Computed binding log: an antibody Fv against a helix-turn-helix protein

The target is a helix-turn-helix protein from Hyphomicrobiales.

Target sequence, numbered from its first residue: MEAFKLTSPNEILEALAKRMKDRRISANLTQKELAARSGVPYASVRQLETNGKGSLLAAIKLAYALDAEDGFETLFDTKTPRSIEDVIDKPKRKRVR

Starting binder, an antibody Fv with heavy chain (H:) and light chain (L:), each numbered straight through from 1: VH: QVQLQQSDAELVKPGASVKISCKASGYNVTGFKMHWVKQKPEQGLEWIGYIYISNGKTKYNEKFKGKATLTADKSSSTAYMQLNSLTSEDSAVYFCKMRVFGYWGQGTTLTVSS VL: DIVMTQSQKFMSTSLGNRVSVTCKASQNIENQLAWFQQKPGQSPKTLIYSASNRESGVPDRFTGSGSGTDFTLTINNVQSEDLAEYFCQQTFTKSGTFGGGTKLEIK

Here is the predicted structure of the unmutated complex.
């Protein structure tokens, strides 16, 4: 199963921390610059990159500053179990109601 | 350092379409969003949308849905914006920008004239 | 959408003076505001990010302040090369709406 790997929550955190660091470096930003852009304290940026520990809000703010927030927008999203046509629209958006 | 090179100014007739390009160089930037902005002299700057060069995913300002179509070519690190059904209201300078890097393209002037 | 308002469309000052450009957001955007300078015929240049942080290469005479809904770009010791239009942009949401701009003239 080369396309599949079992990972623990801590392994997921470490992978996220690594990807965040790599993206910051690719954006040519220091940790201090990322802290200033995100509004996350420098010590928190360092901690998140080192071991993945920190608040969810801090991680989301860092993702915004790195132009990478789209992944969080879909996290925990579940597909509509029914087809889409039952919720598409009412032909009368002008029908006040 | 990222450099954003846009295609040359365009003079086009109403009803036509135009495709503006923005080539990124200096970094592998395909994992970052390319944003597009419209500027008219008296109306300021408007955000049009963005595209991920790596996978072609887009998001549009609702105002520009149907007017603008964003595409990309990953192999050349180039983003494109097609503007359809041109009118004089589309005459503007159009910029690409990479928000993370703070870099703007040089701008592409579009003139729509009868 | 978050509306960004720059109430002064034009401002005039003299060399060496201090001038302040204001920007008001329609809702709390914390410190997520950028300031841009655009000289005639040029693309915008980032001056300030996150309300108060100068971009690399921006002179110390440019300072940003404010948070929440009220933001100010202050230009101390105005120089002739500061003749430009100044825009704010909220960076709080991905749509990143802009203010209408303030043109600075030097007498």
């Amino acid at each position: 199963m080369e396309a599949f790997k079992l990972t623990s929550p801590n392994e997921i955190l470490e992978a996220l921390a690594k990807r965040m660091k790599d993206r910051r470096i690719s954006a040519n930003l220091t940790q201090k610059e990322l802290a200033a852009r995100s509004g996350v304290p420098y010590a928190s940026v360092r901690q998140l990159e080192t071991n993945g520990k920190g608040s969810l809000l801090a991680a989301i703010k860092l993702a915004y500053a790195l132009d990478a927030e789209d992944g969080f927008e879909t996290l925990f999203d579940t597909k509509t179990p029914r087809s889409i046509e039952d919720v598409i629209d009412k032909p009368k958006r002008k029908r006040v109601r | 350092q990222v450099q954003l090179q846009q295609s040359d100014a365009e003079l086009v007739k109403p009803g036509a379409s135009v495709k503006i390009s923005c080539k990124a160089s200096g970094y592998n930037v395909t994992g970052f969003k390319m944003h597009w902005v419209k500027q008219k002299p008296e109306q300021g700057l408007e955000w049009i949308g963005y595209i991920y060069i790596s996978n072609g995913k887009t998001k549009y300002n609702e105002k520009f849905k149907g007017k603008a179509t964003l595409t990309a070519d990953k192999s050349s690190s180039t983003a494109y914006m097609q503007l359809n059904s041109l009118t004089s209201e589309d005459s503007a300078v159009y910029f690409c920008k990479m928000r993370v890097f703070g870099y703007w393209g040089q701008g592409t002037t579009l003139t729509v004239s009868s | 959408d978050i509306v960004m308002t720059q109430s002064q469309k034009f401002m005039s000052t003299s060399l060496g003076n201090r001038v302040s450009v204001t920007c008001k957001a329609s809702q709390n955007i914390e410190n997520q505001l950028a300031w841009f300078q655009q000289k005639p015929g040029q693309s915008p240049k980032t001056l300030i990010y996150s309300a108060s942080n100068r971009e690399s290469g921006v002179p110390d005479r440019f300072t940003g302040s404010g948070s929440g809904t009220d933001f100010t770009l202050t230009i101390n010791n105005v120089q002739s090369e500061d003749l430009a239009e100044y825009f704010c942009q909220q960076t709080f949401t991905k749509s990143g709406t802009f203010g209408g701009g303030t043109k600075l003239e030097i007498k």

All structures and all changes in binding below come from a structure prediction model's view of the interface; nothing here is measured at the bench.

Step 1. Two neighbouring edits in CDR-H1, H:p.Phe32Gln and H:p.Lys33Val, go into the starting binder together. The double variant is predicted to engage the target less strongly than the starting binder does, so the start remains the current lead. H:Phe32 lies against the target's Arg23, Ser26 and Ala27, on a helix; H:Gln32 keeps only faint contact with them. H:Lys33 forms salt bridges with the target's Asp67, Glu69 and Asp70, while H:Val33 keeps only packing against Asp67. The likely cost is the loss of a positive charge facing three acids, of aromatic surface, or of both; the pair cannot say which.

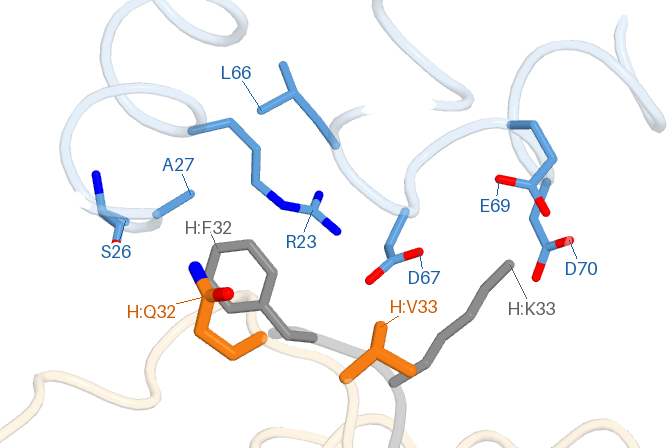
Close-up of H:p.Phe32Gln and H:p.Lys33Val, old side chains gray and new ones orange, with the target's Arg23, Ser26, Ala27, Leu66, Asp67, Glu69 and Asp70 in blue. Each close-up shows one of several predicted models, with close polar atoms joined by dashes; a bond that most other predictions lack is treated as absent in the text.

Step 2. The edit is H:p.Phe32Arg, alone, at the same CDR-H1 position. With it, predicted binding comes out about equal to the current lead, which stays as it is. The ring of H:Phe32 covers Arg23, Ser26 and Ala27 of the target. H:Arg32 still lies along Arg23, although the two carry like charge, and it adds a hydrogen bond to Ser26. A plausible reading is that this new polar contact makes up for the lost aromatic packing and the charge clash, so an aromatic ring is not strictly required here.

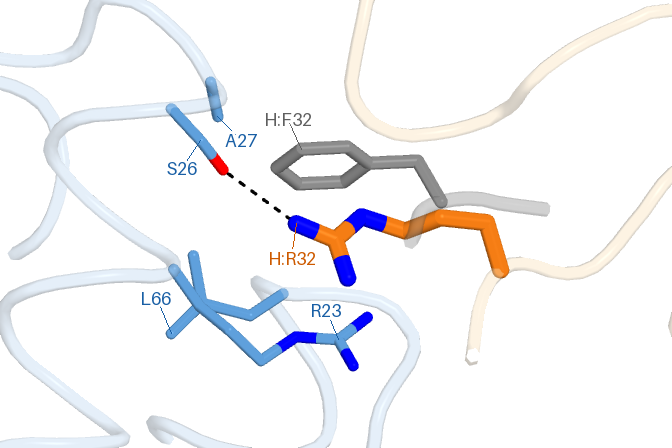
Close-up of H:p.Phe32Arg with the target's Arg23, Ser26, Ala27 and Leu66.

Step 3. Two edits on different chains are combined: H:p.Arg99Leu in CDR-H3 and L:p.Ser50Asn in CDR-L2. One would expect this variant to bind the target just as tightly as the current lead, which is kept. H:Arg99 makes a salt bridge with the target's Asp67 and a hydrogen bond to the backbone of Tyr64; H:Leu99 has neither, and only grazes Arg37. L:Asn50 keeps the hydrogen bonds that L:Ser50 makes to the backbone of Ala36 and Arg37, as another small polar side chain might. Nearby, H:Phe32 gains packing on Leu66 and Asp67, H:Lys33 trades its salt bridges with Asp67 and Asp70 for a backbone hydrogen bond to Asp67, and H:His35 loses its hydrogen bond to Asp67. These shifts may help balance the account, but the contacts do not prove it.

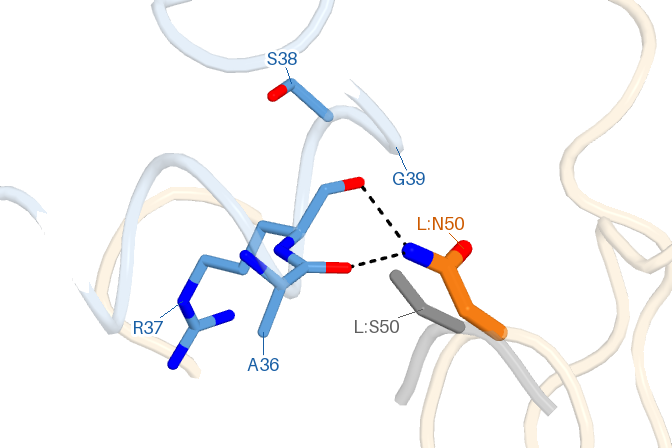
Close-up of L:p.Ser50Asn with the target's Ala36, Arg37, Ser38 and Gly39.

Step 4. The edit is H:p.Phe101Met, in CDR-H3. Judged against the current lead, it is predicted to confer no change in binding, and it is not carried forward. H:Phe101 rests on the target's Ala27, and H:Met101 rests on the same residue. Both side chains are large and nonpolar, which probably explains why the swap is neutral: a small alanine gives an aromatic ring little to do that a flexible hydrophobic chain cannot.

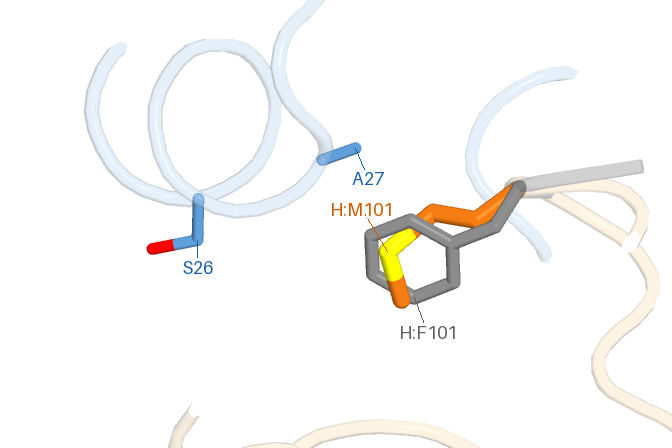
Close-up of H:p.Phe101Met with the target's Ser26 and Ala27.

Step 5. The edit is H:p.Arg99Glu, returning to the CDR-H3 position changed in step 3. The edited binder is predicted to grip the target far less tightly, and the current lead stands. H:Arg99 pairs with Asp67 and bonds to the backbone of Tyr64. For H:Glu99 the model settles on no reliable placement, so its new contacts cannot be read. Reversing the charge beside an acidic stretch of the target is the probable fault. Leucine, which is neutral, came through in step 3, so the trouble seems to lie less in losing arginine than in adding a negative charge.

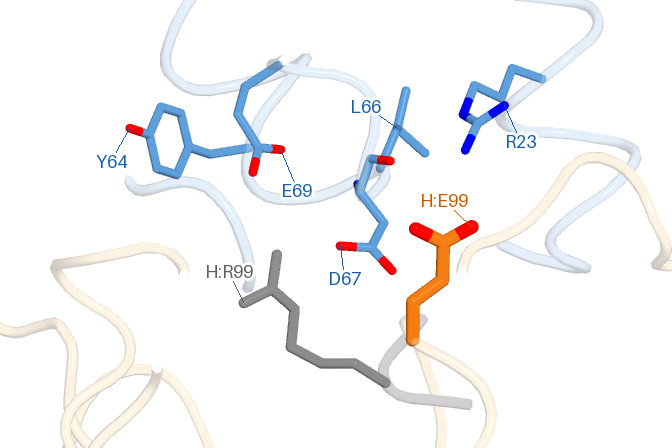
Close-up of H:p.Arg99Glu, the variant laid onto the earlier design's pose, with the target's Arg23, Tyr64, Leu66, Asp67 and Glu69.

Step 6. The edit is L:p.Gln32Arg, in CDR-L1. This variant is predicted to engage the target more strongly than the current lead does, and it becomes the new lead. L:Gln32 only brushes Arg37, Ser38 and Gly39 of the target. L:Arg32 is long enough to form a hydrogen bond to the backbone of Ser38, though it also comes near Lys61, a like charge. The new bond is a reasonable explanation, but not the only candidate: on the heavy chain, H:Asn28 gains a hydrogen bond to Ser26 and H:Phe32 spreads onto Leu66 and Asp67, while H:Lys33 gives up salt bridges with Asp67 and Asp70 and H:His35 its hydrogen bond to Asp67.

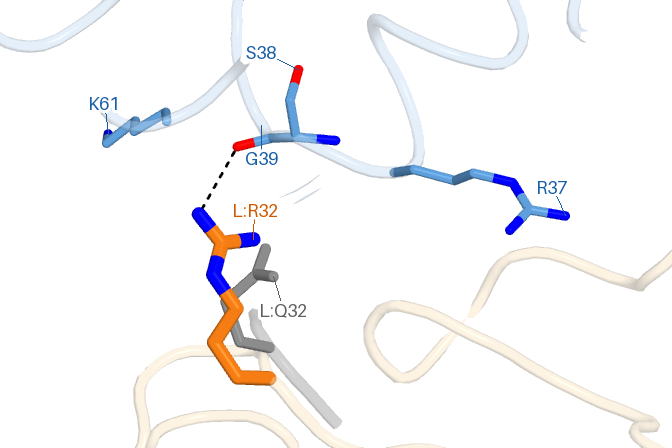
Close-up of L:p.Gln32Arg with the target's Arg37, Ser38, Gly39 and Lys61.

Step 7. The edit is L:p.Ser50Asp, in CDR-L2, made in the lead that now carries L:Arg32. With it, predicted binding comes out weaker than for the current lead, and it is dropped. L:Ser50 holds the backbone of Ala36 and Arg37 through hydrogen bonds; L:Asp50 loses both and only skims Arg37, despite the opposite charge. The whole pose moves. L:Arg32 lets go of the Ser38 backbone, L:Lys94 no longer packs on Glu69, and H:Lys57 leaves Asp70, while H:Lys33 gains a salt bridge with Asp70. The small, neutral side chain probably suits this spot better than a charged one.

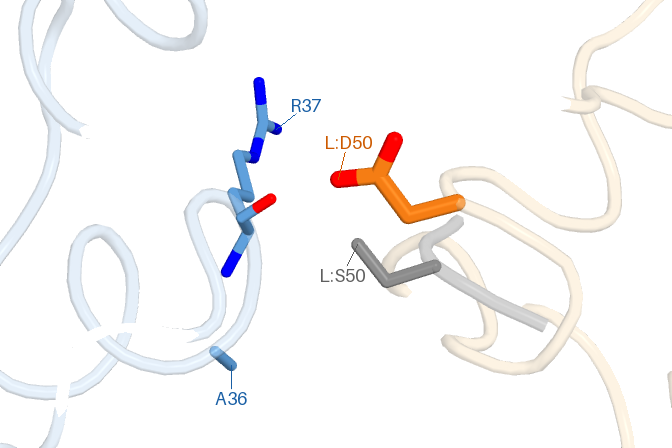
Close-up of L:p.Ser50Asp with the target's Ala36 and Arg37.

Step 8. Two CDR-L2 edits come together: L:p.Asn53Tyr and L:p.Glu55Gln. One would expect this variant to bind the target more tightly than the current lead, and both edits are carried forward. L:Asn53 scarcely meets Ala36, whereas L:Tyr53 lays its ring against it. L:Glu55 has a salt bridge with Arg37; L:Gln55 is left with slight contact there. The framework residue L:Tyr49 also loses its packing on Ala36, and L:Ser50 its hydrogen bond to the Arg37 backbone. The added aromatic surface may outweigh these losses, but neither edit is tested alone, so the gain belongs to the pair.

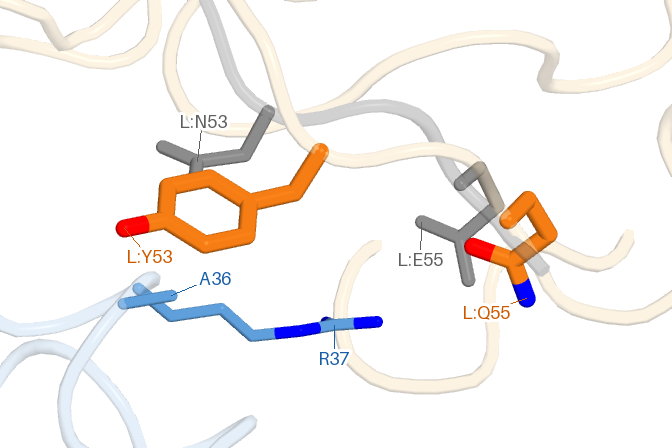
Close-up of L:p.Asn53Tyr and L:p.Glu55Gln with the target's Ala36 and Arg37.

Step 9. The edits are L:p.Arg32His in CDR-L1 and L:p.Lys94Ile in CDR-L3. Judged against the current lead, the pair is predicted to confer no change in binding, and the lead is retained. L:Arg32 bonds to the backbone of Arg37 and Ser38 and packs on Ser38; L:His32, being shorter, has only marginal contact with them. L:Lys94 packs on Glu69 and forms salt bridges with Asp70 and Glu73, all of which L:Ile94 gives up for packing on Tyr64. That hydrophobic contact might offset the lost polar ones, though the combined result cannot separate the two positions.

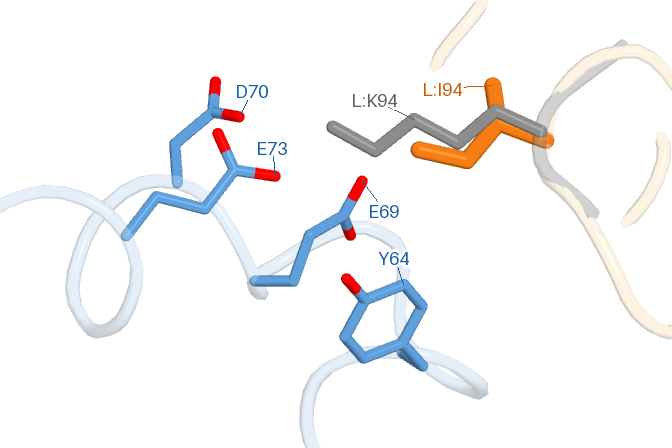
Close-up of L:p.Lys94Ile with the target's Tyr64, Glu69, Asp70 and Glu73.

Step 10. The edit is H:p.Tyr52Arg, in CDR-H2. The edited binder is predicted to grip the target less tightly, so the current lead is unchanged. H:Tyr52 packs on Asp67 and forms a hydrogen bond to its backbone. H:Arg52 keeps the hydrogen bond and gains a salt bridge with Asp70, yet loses the packing and sits close to the target's Arg23. Repulsion between the two arginines, with the loss of the aromatic contact, is a likely reason that the extra salt bridge does not pay.

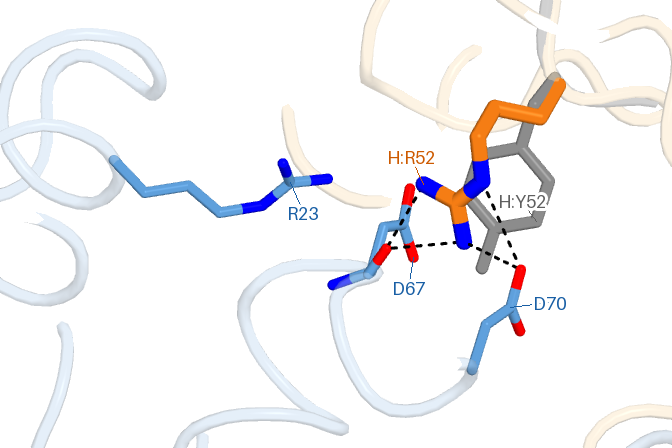
Close-up of H:p.Tyr52Arg, the old binder laid onto the new pose, with the target's Arg23, Asp67 and Asp70.

Step 11. The edit is H:p.Asn28Leu, in CDR-H1. This variant is predicted to engage the target less strongly than the current lead does, and it goes no further. H:Asn28 makes a hydrogen bond to Ser26. H:Leu28 cannot make one with its side chain, and finds no lasting contact in exchange. Across the interface, L:Arg32 also loses its hydrogen bond to the Arg37 backbone. Losing a polar partner for Ser26 is the simplest explanation.

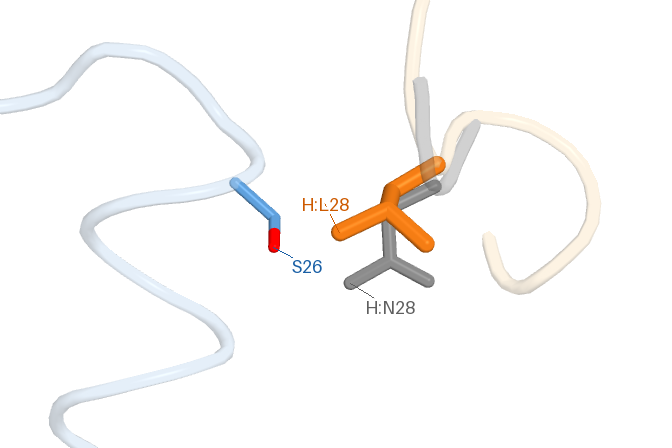
Close-up of H:p.Asn28Leu with the target's Ser26.

Step 12. The edits are L:p.Arg32Phe in CDR-L1 and L:p.Gln55Glu in CDR-L2, the second restoring the starting residue. With both, predicted binding comes out far weaker than for the current lead, which is kept. L:Phe32 gives up the hydrogen bonds to the backbone of Arg37 and Ser38 and packs on Tyr64 instead. L:Glu55 regains its salt bridge with Arg37. The pose shifts again: H:Lys33 and H:Tyr50 reach Asp70 and H:Arg99 packs on Asp67, but H:Phe32 leaves Leu66 and Asp67, and H:Lys33 loses its backbone hydrogen bond to Asp67. A bulky ring at L:32 may force this shift, but the blame cannot be divided between the edits.

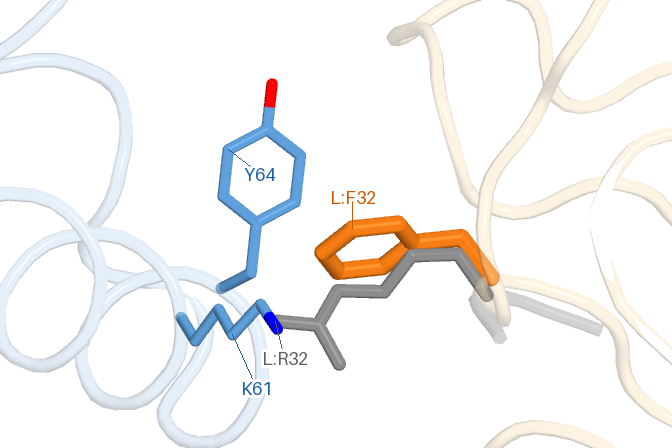
Close-up of L:p.Arg32Phe, the old binder laid onto the new pose, with the target's Lys61 and Tyr64.

Step 13. The edit is H:p.Gly31Leu, in CDR-H1. One would expect this variant to bind the target more tightly than the current lead, and it takes over as lead. H:Gly31 forms a hydrogen bond to Arg23 through its own backbone, and H:Leu31 forms the same one. No new side-chain contact appears, so the contacts do not explain the gain. Leucine may stiffen the loop compared with flexible glycine, but that is only a guess.

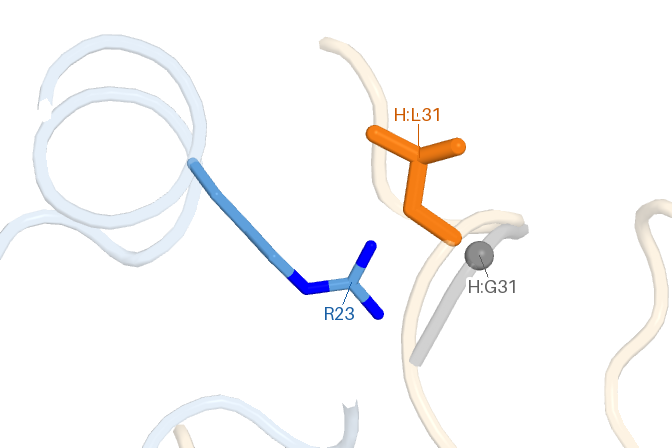
Close-up of H:p.Gly31Leu with the target's Arg23.

Step 14. The edits are H:p.Lys33Leu in CDR-H1 and H:p.Gly102Asp in CDR-H3. Judged against the current lead, the pair is predicted to confer no change in binding, and it is not adopted. H:Leu33 keeps the backbone hydrogen bond to Asp67 and the packing there, but loses the salt bridge of H:Lys33 with Glu69. H:Gly102 has no steady contact, whereas H:Asp102 forms a salt bridge with Arg37. One salt bridge may stand in for the other. Smaller exchanges accompany this: H:Val100 loses its backbone hydrogen bond to Arg37, and L:Lys94 turns from Glu69 towards Tyr64.

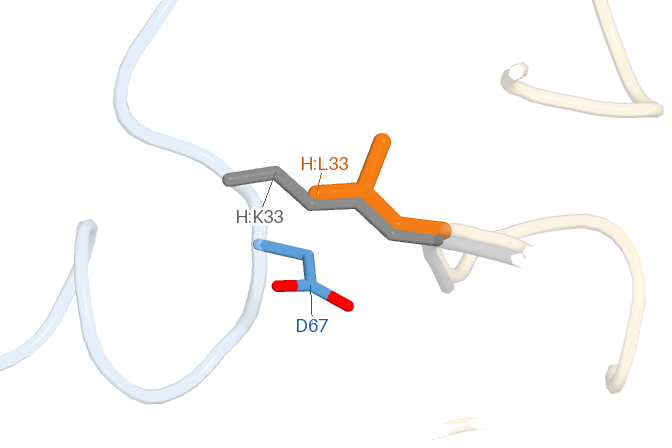
Close-up of H:p.Lys33Leu, the old binder laid onto the new pose, with the target's Asp67.

Step 15. The edits are H:p.Phe32Val in CDR-H1 and L:p.Tyr53Gly in CDR-L2. The edited binder is predicted to grip the target far less tightly, and the current lead holds. H:Phe32 covers Arg23, Ser26, Ala27, Leu66 and Asp67; L:Tyr53 packs on Ala36. Neither replacement is placed reliably, so no new contacts can be read. Both edits remove a large aromatic side chain, and the lost surface is the probable cause, with each position's share unknown.

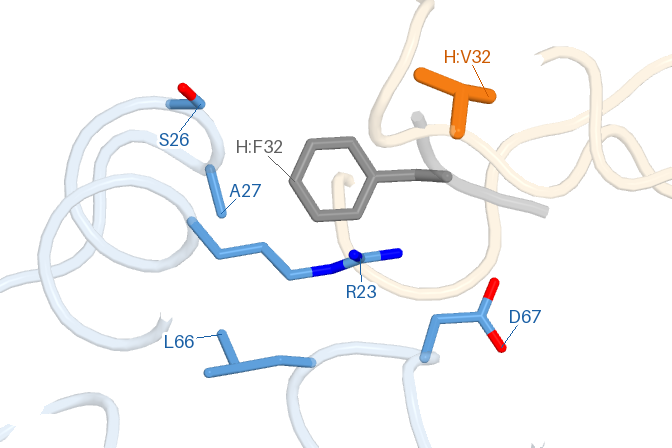
Close-up of H:p.Phe32Val with the target's Arg23, Ser26, Ala27, Leu66 and Asp67.

Step 16. The edit is H:p.Lys33Leu, now without the change at H:102. This variant is predicted to engage the target less strongly than the current lead does, and the lead stays. H:Leu33 again keeps its backbone hydrogen bond and packing at Asp67 and loses the salt bridge with Glu69. L:Lys94 swaps its salt bridges with Asp70 and Glu73 for contacts with Asp67 and Tyr64. The missing positive charge is the likely cost. Set beside step 14, this suggests that H:Asp102 compensates for it there.

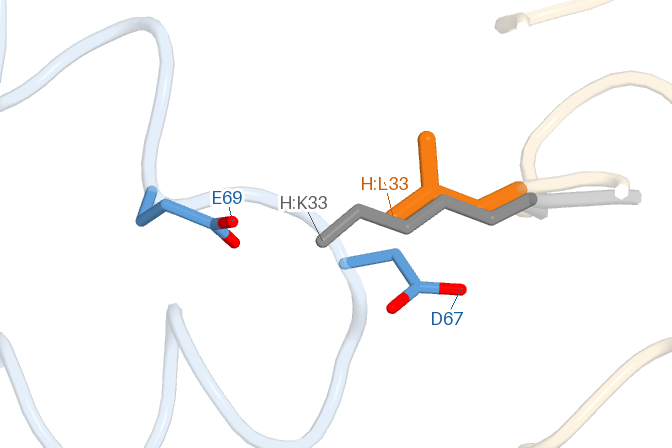
Close-up of H:p.Lys33Leu with the target's Asp67 and Glu69.

The best design overall is the lead from step 13, carrying L:p.Gln32Arg, L:p.Asn53Tyr, L:p.Glu55Gln and H:p.Gly31Leu. It is predicted to bind far more strongly than the starting binder.

Final binder sequence, heavy and light chains: VH: QVQLQQSDAELVKPGASVKISCKASGYNVTLFKMHWVKQKPEQGLEWIGYIYISNGKTKYNEKFKGKATLTADKSSSTAYMQLNSLTSEDSAVYFCKMRVFGYWGQGTTLTVSS VL: DIVMTQSQKFMSTSLGNRVSVTCKASQNIENRLAWFQQKPGQSPKTLIYSASYRQSGVPDRFTGSGSGTDFTLTINNVQSEDLAEYFCQQTFTKSGTFGGGTKLEIK

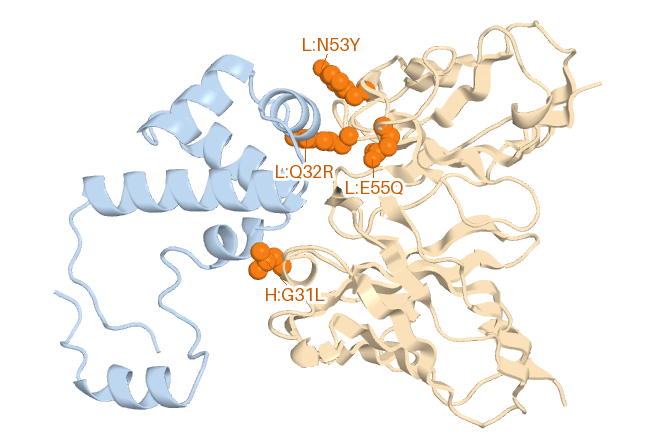
The whole final complex, target pale blue and binder pale orange, with the side chains that differ from the start shown as orange spheres.

What the predictions favor for this target is a heavy chain that meets both the Arg23–Ala27 helix face and the acidic stretch from Asp67 to Asp70. H:33 does best with a positive charge, since leucine alone weakens predicted binding. H:99 tolerates leucine, at least alongside L:Asn50, but a negative charge there is to be avoided. H:28 favors polar asparagine near Ser26, and H:52 favors tyrosine over an arginine crowding Arg23. H:32 wants reach: phenylalanine or arginine serves, while glutamine and valine appear only in weaker pairs. H:101 needs a large nonpolar side chain, and H:31 gains from leucine for reasons the contacts leave open.

On the light chain, L:50 suits a small, neutral polar residue that can hold the backbone of Ala36 and Arg37; aspartate does not. L:32 gains from arginine, and phenylalanine is suspect there, though it was tried only with L:Glu55. Tyrosine at L:53 looks useful against Ala36, but always as part of a pair. L:94 can contact the acids as lysine, yet isoleucine beside L:His32 costs nothing in the prediction, so that charge may be dispensable.